# Side-chain replacements in an antibody Fv directed at a PC4 C-terminal domain protein

The surface covered by the binder consisted of several β-strands and their adjoining loops, with basic side chains lying among hydrophobic ones. It belonged to a transcriptional coactivator p15 (PC4) C-terminal domain-containing protein from Burkholderiaceae, and the sequence used may represent a single domain. All structures and outcomes reported here were computed, not measured, and real binding may differ.

Target sequence: MEVLARVRKNDSAEIRITREIYMGRPVINIRLWCLPDGGGEMVPSRKGLTFDAGKWPELLEQLTHR

Starting Fv: VH: QVQLVQSGAEVKKPGASVKVSCKASGYTFTESWMHWVRQAPGQGLEWMGTISANEGYTNYAQKFQGRVSMTRDTSTSTVYMELSSLRYEDTAVYYCAREPPLIIGGIIFEGLGYLDYWGQGTLVTVSS VL: QSVLTQPASVSGSPGQSITISCTGTSSDVEYLELVSWYQQHPGKAPKLMIYEVSKRPSGVSSRFSGSKSGNTASLTISGLQAEDEADYYCFSEESDLTDVFGGGTKLTVL

The two are predicted to dock like this:
Amino acid sequence: MEVLARVRKNDSAEIRITREIYMGRPVINIRLWCLPDGGGEMVPSRKGLTFDAGKWPELLEQLTHR
Amino acid sequence: QVQLVQSGAEVKKPGASVKVSCKASGYTFTESWMHWVRQAPGQGLEWMGTISANEGYTNYAQKFQGRVSMTRDTSTSTVYMELSSLRYEDTAVYYCAREPPLIIGGIIFEGLGYLDYWGQGTLVTVSS
Amino acid sequence: QSVLTQPASVSGSPGQSITISCTGTSSDVEYLELVSWYQQHPGKAPKLMIYEVSKRPSGVSSRFSGSKSGNTASLTISGLQAEDEADYYCFSEESDLTDVFGGGTKLTVL
């Protein structure tokens, strides 16, 4: 797993963009990570989406050329 | 057809642990989250936690934090819930239930917040 | 105790409409944004009746409808039938990491 970006939502939550392996295929995951009650390390929530990593370069190019 | 088939009833003593299995079929196991819900006799439904089938990420209800462990085996499409340090009040029917994804154009959206298919339930009795 | 409050019981006669409420605690809570409703007959697993506030899964009668107003979600059953006698639960997000069921409502068809 490679973390590509982190964006703070608040003191207990952040959005992470990661490159992961999903059933042997590279994917991009965008997901809310939250600090559980009682503290500790942030954990992933169910709030997320996943898509083929092959689409990431195209997406990134469009975002940077807005 | 989506099916969730759970392991059989168990009788345990106080202080022991129980591990309930939930075998999934009829859908792509790794695209969904699986929830565990219990129901004590004569009582309502109680949410225990959830696990992502692909990554094994877990979120637990605060009440069970430290006593519950959820795992999965992607090779058998099976989810497990283990509850330790059993007490009499843990006597209940334990259900697994699927939270489906929404898949649009190859994008898997998660966190839809509903449980569309349920296992048959597993009675766990904690008795001396 | 559940943060989602339901009446303990409701009753109606065949052919009538009834409504079961599910009220979350106030404040800036996203409870009920994706509320779902489950029917449970004795000895059986729960069955999804309504999701995303008001959507019906395939195979669920159009007599079942859902709505939300403010901090209260409602399940309405029209044309009440004997087989509708069951327990009903609302379900929603409690936090970004956790979910919760309402306490449940026993529907009696008189």
């Amino acid at each position: 797993m490679e973390v590509l970006a982190r964006v703070r939502k608040n003191d207990s939550a952040e959005i992470r963009i990661t490159r992961e392996i999903y059933m042997g295929r590279p994917v991009i995951n965008i997901r809310l990570w939250c600090l559980p009650d009682g503290g500790g390390e942030m954990v992933p929530s169910r709030k997320g989406l996943t898509f083929d990593a092959g689409k990431w370069p195209e997406l990134l190019e469009q975002l940077t050329h807005r | 057809q989506v099916q969730l088939v759970q392991s059989g009833a168990e009788v345990k003593k106080p202080g022991a642990s129980v591990k309930v299995s939930c075998k999934a079929s009829g859908y792509t196991f790794t695209e969904s989250w699986m929830h565990w819900v219990r129901q004590a006799p004569g009582q309502g439904l109680e949410w225990m936690g959830t696990i992502s089938a692909n990554e094994g990420y877990t979120n637990y209800a605060q009440k069970f934090q430290g006593r519950v462990s959820m795992t999965r085996d992607t090779s058998t499409s099976t989810v497990y819930m283990e509850l330790s340090s059993l007490r009499y009040e843990d006597t209940a029917v334990y259900y697994c239930a699927r939270e489906p994804p929404l898949i649009i154009g190859g994008i898997i959206f998660e966190g839809l917040g509903y449980l569309d298919y349920w296992g048959q339930g597993t009675l766990v009795t904690v008795s001396s | 105790q559940s943060v989602l409050t339901q009446p303990a019981s409701v009753s109606g006669s065949p052919g009538q409409s009834i409504t079961i409420s599910c009220t979350g605690t106030s404040s800036d809570v996203e409870y009920l944004e994706l509320v779902s409703w489950y029917q449970q007959h004795p000895g059986k697993a729960p069955k999804l009746m309504i999701y995303e506030v008001s959507k019906r899964p395939s195979g669920v009668s159009s007599r079942f409808s859902g709505s939300k107003s403010g901090n209260t979600a409602s399940l309405t059953i029209s044309g009440l039938q004997a087989e509708d006698e069951a327990d009903y639960y609302c379900f929603s997000e409690e936090s970004d990491l956790t979910d919760v069921f309402g306490g449940g409502t026993k529907l009696t068809v008189l």

Binder residues are marked HC (heavy chain) or LC (light chain) and numbered sequentially along each chain, without an antibody numbering scheme. Unmarked residues belong to the target. Each candidate was made from the best design so far and compared with it.

## 1. HC H35D

HC H35, in CDR-H1, lay against the target's loop residue R46. Its replacement by aspartate was predicted to compromise affinity for the target. The aspartate hardly reached R46 and formed no salt bridge. The shorter side chain probably gave up the ring's packing without coming close enough to pair charges.

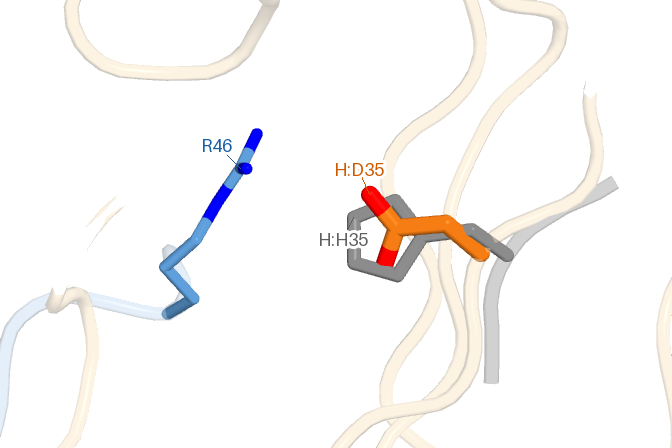
HC H35D near target R46, with the old side chain in gray, the new one in orange and target residues in blue. Here and below, any dashes link polar atoms that lie close in one sampled model; only those that persist from model to model count as bonds in the text.

## 2. LC E30F

LC E30, in CDR-L1, made no consistent contact with the target. The predicted consequence of a phenylalanine here was a large loss in complex formation. The new ring found no stable partner either, while HC H35 lost contact with R46 and HC Y57 came to touch R31. These contacts did not explain the size of the loss, although removing an acid near a basic surface may have contributed.

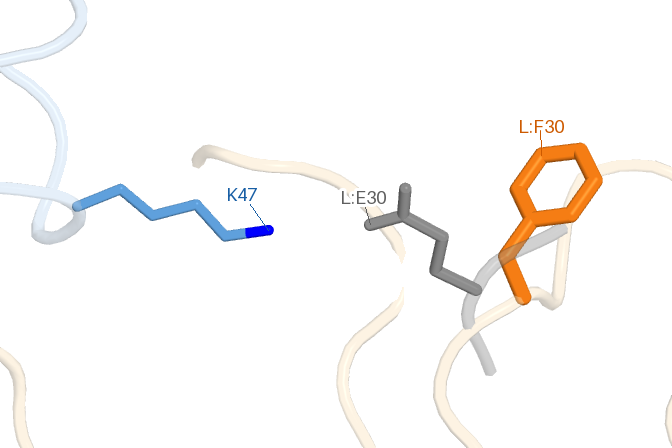
LC E30F, shown with target K47.

## 3. HC G111D

HC G111, in CDR-H3, formed a backbone-to-backbone hydrogen bond with R46. Versus the best design so far, the aspartate candidate was predicted to bind worse. HC D111 packed against R46 and K47 and formed a salt bridge with R46, but the backbone bond disappeared. R46 also lost its contacts with HC H35 and HC E99. New contacts elsewhere, including a salt bridge from HC E55 to R31, apparently could not offset the disturbance of a site suited to glycine.

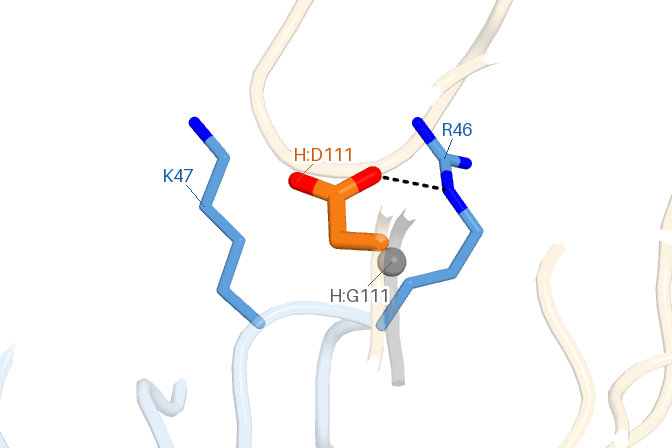
HC G111D beside target R46 and K47.

## 4. HC I108W

HC I108, in CDR-H3, rested on Y22, and its backbone was hydrogen-bonded to that of T50. With tryptophan in its place, predicted binding deteriorated. Both interactions survived, and the indole added packing against T50. The contacts therefore gave no clear reason for the decline, though the larger ring may have been awkward to accommodate beside the strand.

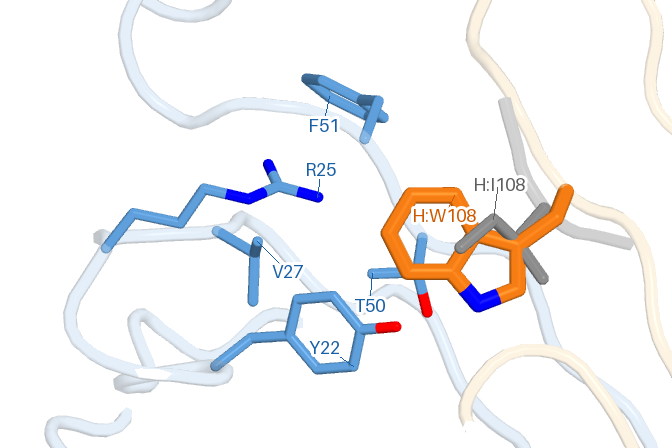
HC I108W among target Y22, R25, V27, T50 and F51.

## 5. HC G111I

This candidate placed isoleucine at HC G111, the glycine whose backbone bonded to R46. Following the replacement, the binder was predicted to bind far more weakly. No reliable arrangement of the complex emerged, so new contacts could not be assigned. A β-branched side chain plausibly lacked room here or restricted a backbone conformation that glycine allowed.

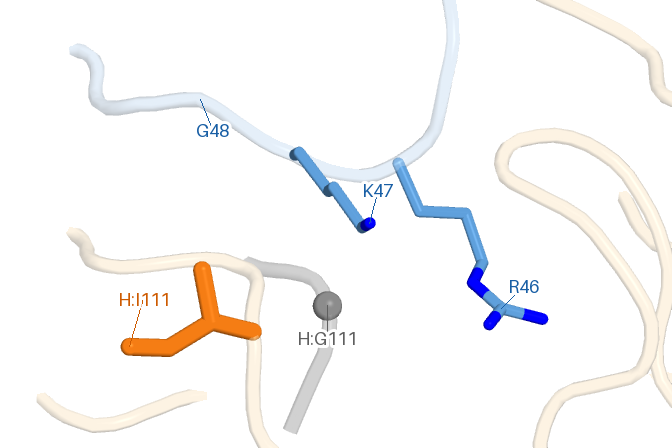
HC G111I with target R46, K47 and G48.

## 6. HC I107R

HC I107, in CDR-H3, made a hydrophobic contact with the strand residue L49. Replacing it with arginine was predicted to compromise affinity severely. The binder could no longer be placed on the target with confidence. A long, charged side chain was probably a poor match for the nonpolar patch around L49.

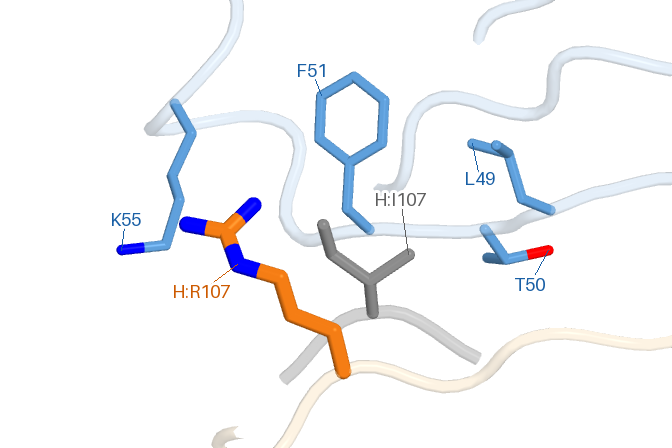
HC I107R laid onto the earlier design's pose, with target L49, T50, F51 and K55.

## 7. HC E55R

HC E55, in CDR-H2, sat close to the like-charged E20. Reversing its charge with arginine gave a predicted gain in complex formation. HC R55 formed a salt bridge with E20 and a hydrogen bond to T50, although it also approached the positive R31. Turning a repulsion into an attraction evidently outweighed that drawback. The replacement was carried forward, and this candidate became the best design so far.

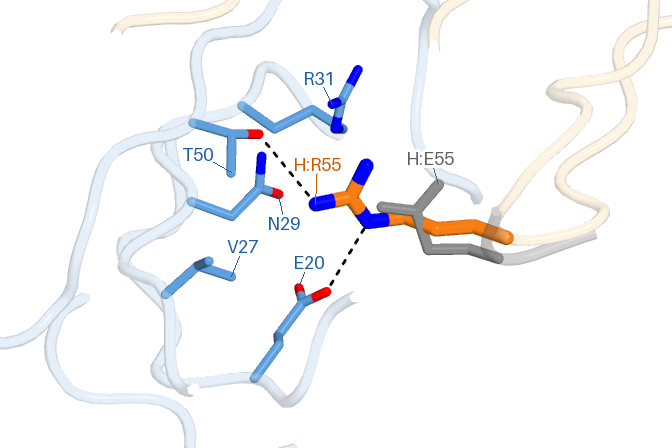
HC E55R among target E20, V27, N29, R31 and T50.

## 8. HC F109P

HC F109 packed against L49 and lay between two CDR-H3 residues whose backbones bonded to T50 and G48. Versus the best design so far, the proline candidate was predicted to bind far worse. Its position on the target was too uncertain for contacts to be read. Proline removes the aromatic ring and the backbone NH and also constrains the chain, so both the packing and the strand-like pairing may have suffered.

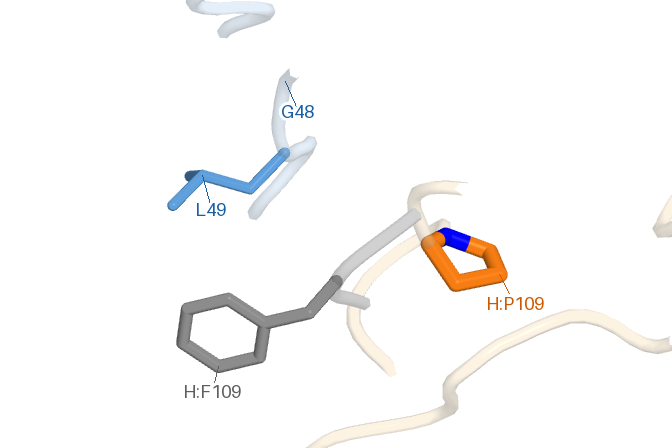
HC F109P next to target G48 and L49.

## 9. HC I107L

HC I107, which touched L49, was replaced by its isomer leucine. Predicted binding held roughly steady. The leucine kept the L49 contact and also reached F51, while HC R55 lost its hydrogen bond to T50. The patch appeared to accept either aliphatic shape. With no clear advantage, the replacement was not retained.

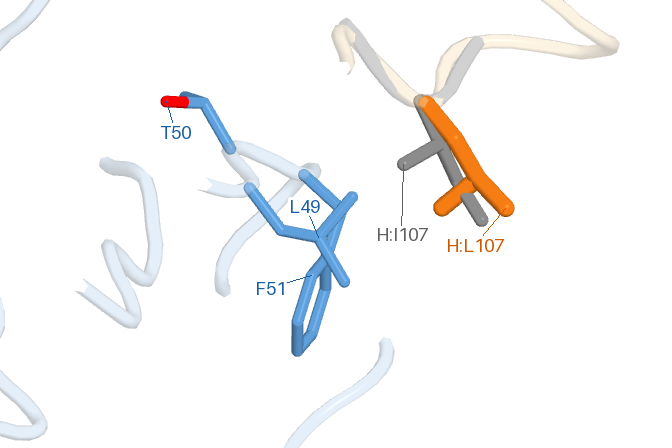
HC I107L with target L49, T50 and F51.

## 10. HC Y57S

HC Y57, in CDR-H2, lay against the loop residue P44. Following its replacement by serine, the binder was expected to bind about as strongly as before. The serine still touched P44, and HC R55 gained packing on P44 and a hydrogen bond to N29. The bonds from HC R55 to T50 and from HC N59 to the P44 backbone were lost. These shifts may have roughly cancelled, and the tyrosine was kept.

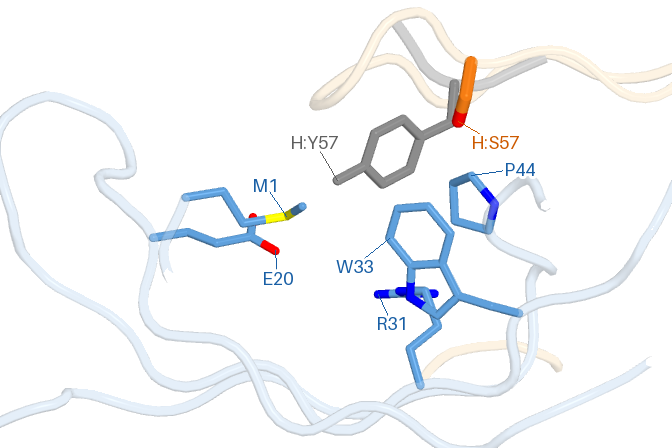
HC Y57S amid target M1, E20, R31, W33 and P44.

## 11. LC D96Y

LC D96, in CDR-L3, formed salt bridges with K9 and K47 and packed against L32 and C34. Tyrosine at this position was predicted to leave affinity essentially intact. Both salt bridges were lost, but the ring lay against K9, A13, L32 and C34, and HC R55 gained packing on E20. Broader nonpolar contact seemed to compensate for the missing charge pairs. The replacement was not carried forward.

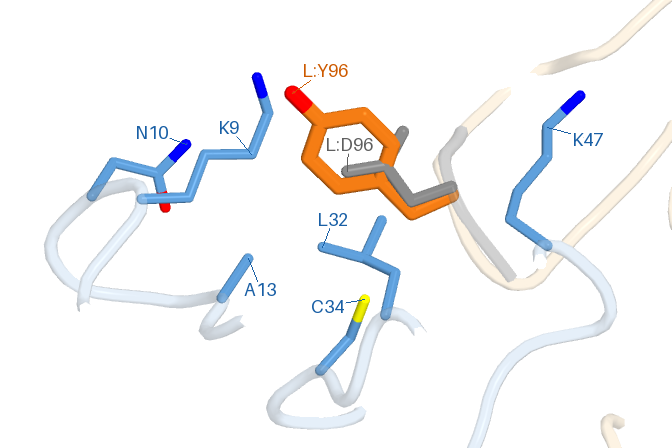
LC D96Y with target K9, N10, A13, L32, C34 and K47.

## 12. HC N54Y

HC N54, in CDR-H2, touched Y22. The computed consequence of a tyrosine here was a gain in complex formation. HC Y54 packed against both Y22 and M23 and hydrogen-bonded to the M23 backbone, while HC R55 also came to rest on Y22. The larger side chain probably suited this strand-to-loop junction by covering nonpolar surface and supplying a polar contact as well. This candidate, carrying HC E55R + HC N54Y, became the best design so far.

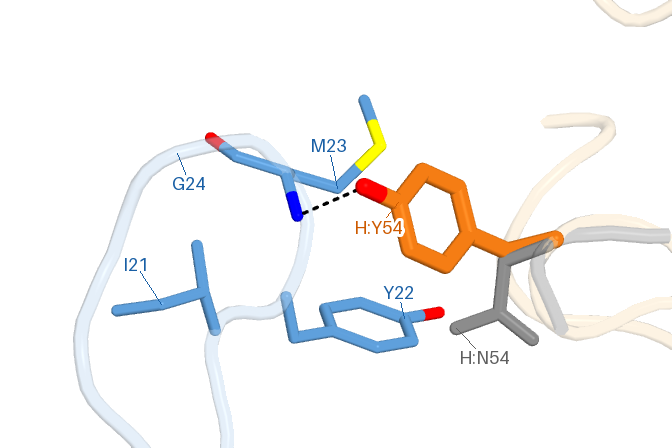
HC N54Y alongside target I21, Y22, M23 and G24.

## 13. HC Y57F

HC Y57 now packed against R31 as well as P44, and replacement by phenylalanine removed only its hydroxyl. Versus the best design so far, this candidate was predicted to bind worse. The ring kept P44 but lost R31, suggesting that the hydroxyl helped it reach the arginine. Serine had been tolerated earlier, when the tyrosine had no R31 contact to lose, so the demands on this position may have depended on its neighbors.

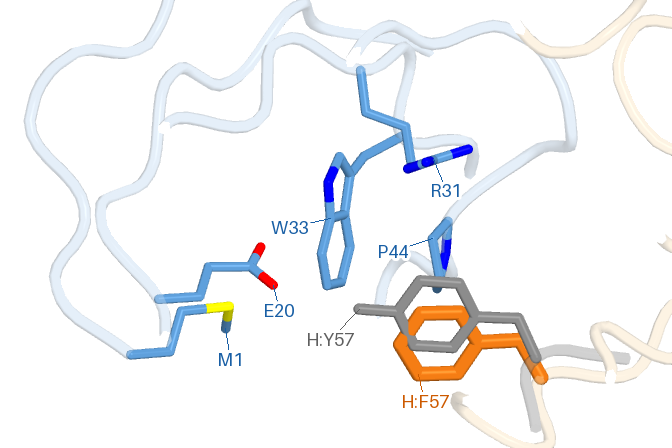
HC Y57F amid target M1, E20, R31, W33 and P44.

## 14. HC G106M

HC G106, in CDR-H3, only grazed T50 and F51. With methionine in its place, modelled binding deteriorated. The new side chain lay against D52, an unpromising partner for a nonpolar group. That contact probably offered little in return for the loss of glycine's conformational freedom in the loop.

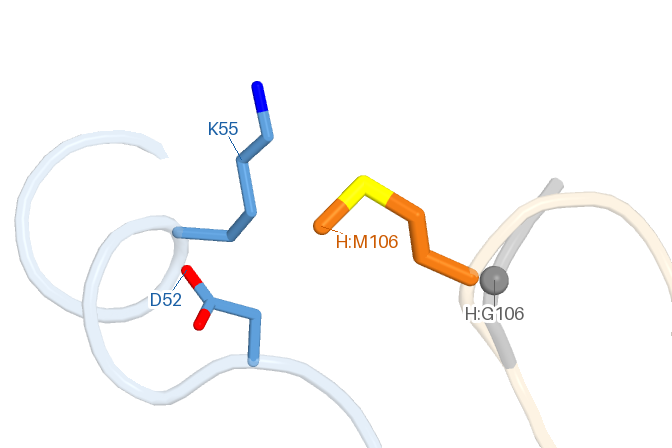
HC G106M near target D52 and K55.

## 15. LC D96E

LC D96, which paired with K9 and K47 and touched L32 and C34, was lengthened to glutamate. Following the replacement, the binder was predicted to bind about as strongly as before. The glutamate reproduced all these interactions, and HC N59 gained a hydrogen bond to R46. The flexible lysines could presumably adjust to the extra methylene. The aspartate was kept.

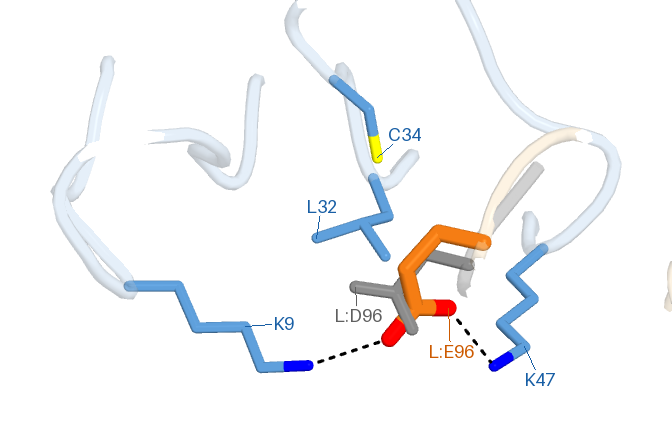
LC D96E with target K9, L32, C34 and K47.

## 16. HC Y54D

HC Y54 covered Y22 and M23 and bonded to the M23 backbone. Its replacement by aspartate was predicted to compromise affinity. HC D54 touched only Y22, as the original asparagine had. In addition, HC R55 lost its Y22 and T50 interactions, and HC Y57 lost R31. The short side chain apparently could not reach M23, and the tyrosine may also have helped position the rest of CDR-H2.

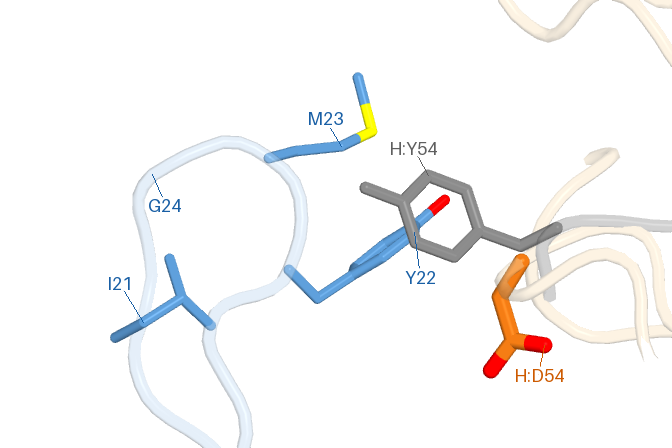
HC Y54D alongside target I21, Y22, M23 and G24.

## 17. HC G111D

Aspartate again replaced HC G111, whose backbone still bonded to R46, this time in the design carrying HC E55R + HC N54Y. The predicted consequence was a large loss in complex formation. As before, the aspartate packed against R46 and K47 and formed a salt bridge with R46, while the backbone bond was lost. The contacts did not explain why the penalty was larger here. Together with the isoleucine result, this suggested that close backbone approach mattered more than complementary charge.

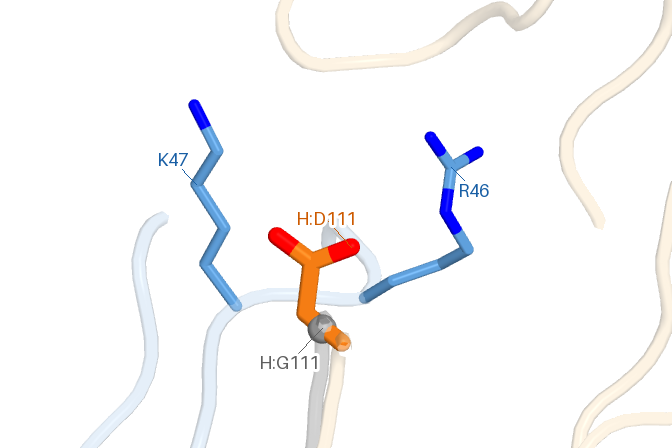
HC G111D beside target R46 and K47.

## 18. HC I107E

HC I107, still packed against L49, was replaced by glutamate. Versus the best design so far, the candidate was predicted to bind far worse. The glutamate gave up L49 and formed a salt bridge with K55, while HC I108 regained a contact with Y22. Since both charges had been costly and leucine neutral, this position most likely depended on hydrophobic packing.

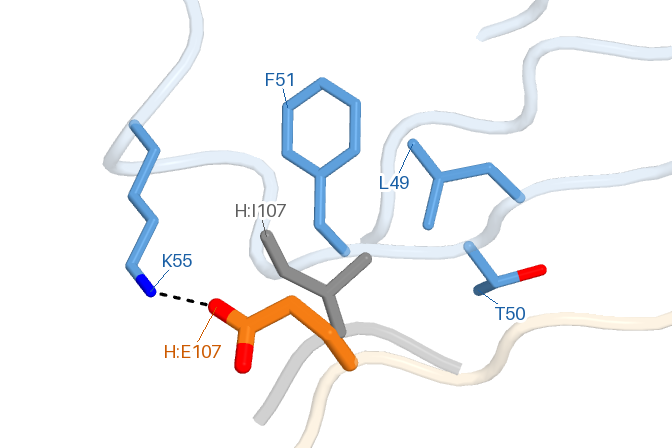
HC I107E with target L49, T50, F51 and K55.

## Final design and features favored by the target

The best design overall carried HC E55R + HC N54Y, both in CDR-H2. It was predicted to bind far better than the starting Fv, with moderate confidence in the modelled interface.

Final Fv: VH: QVQLVQSGAEVKKPGASVKVSCKASGYTFTESWMHWVRQAPGQGLEWMGTISAYRGYTNYAQKFQGRVSMTRDTSTSTVYMELSSLRYEDTAVYYCAREPPLIIGGIIFEGLGYLDYWGQGTLVTVSS VL: QSVLTQPASVSGSPGQSITISCTGTSSDVEYLELVSWYQQHPGKAPKLMIYEVSKRPSGVSSRFSGSKSGNTASLTISGLQAEDEADYYCFSEESDLTDVFGGGTKLTVL

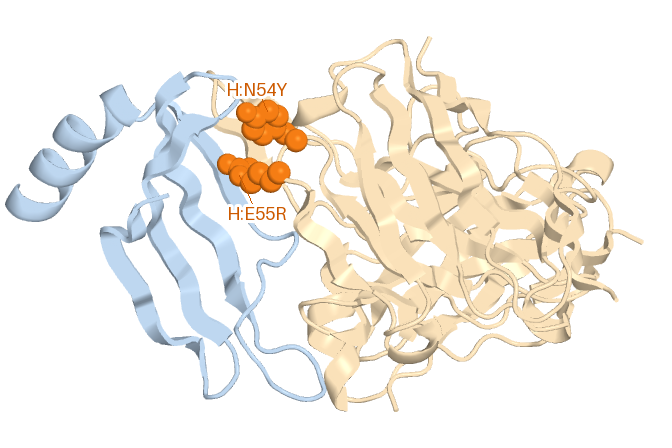
The whole final complex, with the target in pale blue, the binder in pale orange and the side chains that differ from the start as orange spheres.

The modelled interface rested on CDR-H3 pairing with the target backbone: HC I108 with T50, HC E110 with G48 and HC G111 with R46. The predictions favored glycine at HC 111 and HC 106, isoleucine or leucine at HC 107, isoleucine over tryptophan at HC 108, and phenylalanine over proline at HC 109. R46 was held by HC W33, HC H35 and HC T50 and by the acids HC E99 and LC D99, while HC E110 paired with R31 and LC E93 with K47. Of these surrounding residues only HC H35 was varied, and histidine was preferred to aspartate.

In CDR-H2, the predictions favored arginine at HC 55 opposite E20, tyrosine at HC 54 over Y22 and M23, and tyrosine over phenylalanine at HC 57. LC 96 was permissive, accepting either acid or tyrosine. The predictions argued against charged side chains facing L49, an acid beside E20, proline in the paired stretch of CDR-H3, added side chains at the two glycines tested, and phenylalanine in place of LC E30. They did not favor a new salt bridge when it came at the cost of a backbone hydrogen bond or a hydrophobic contact.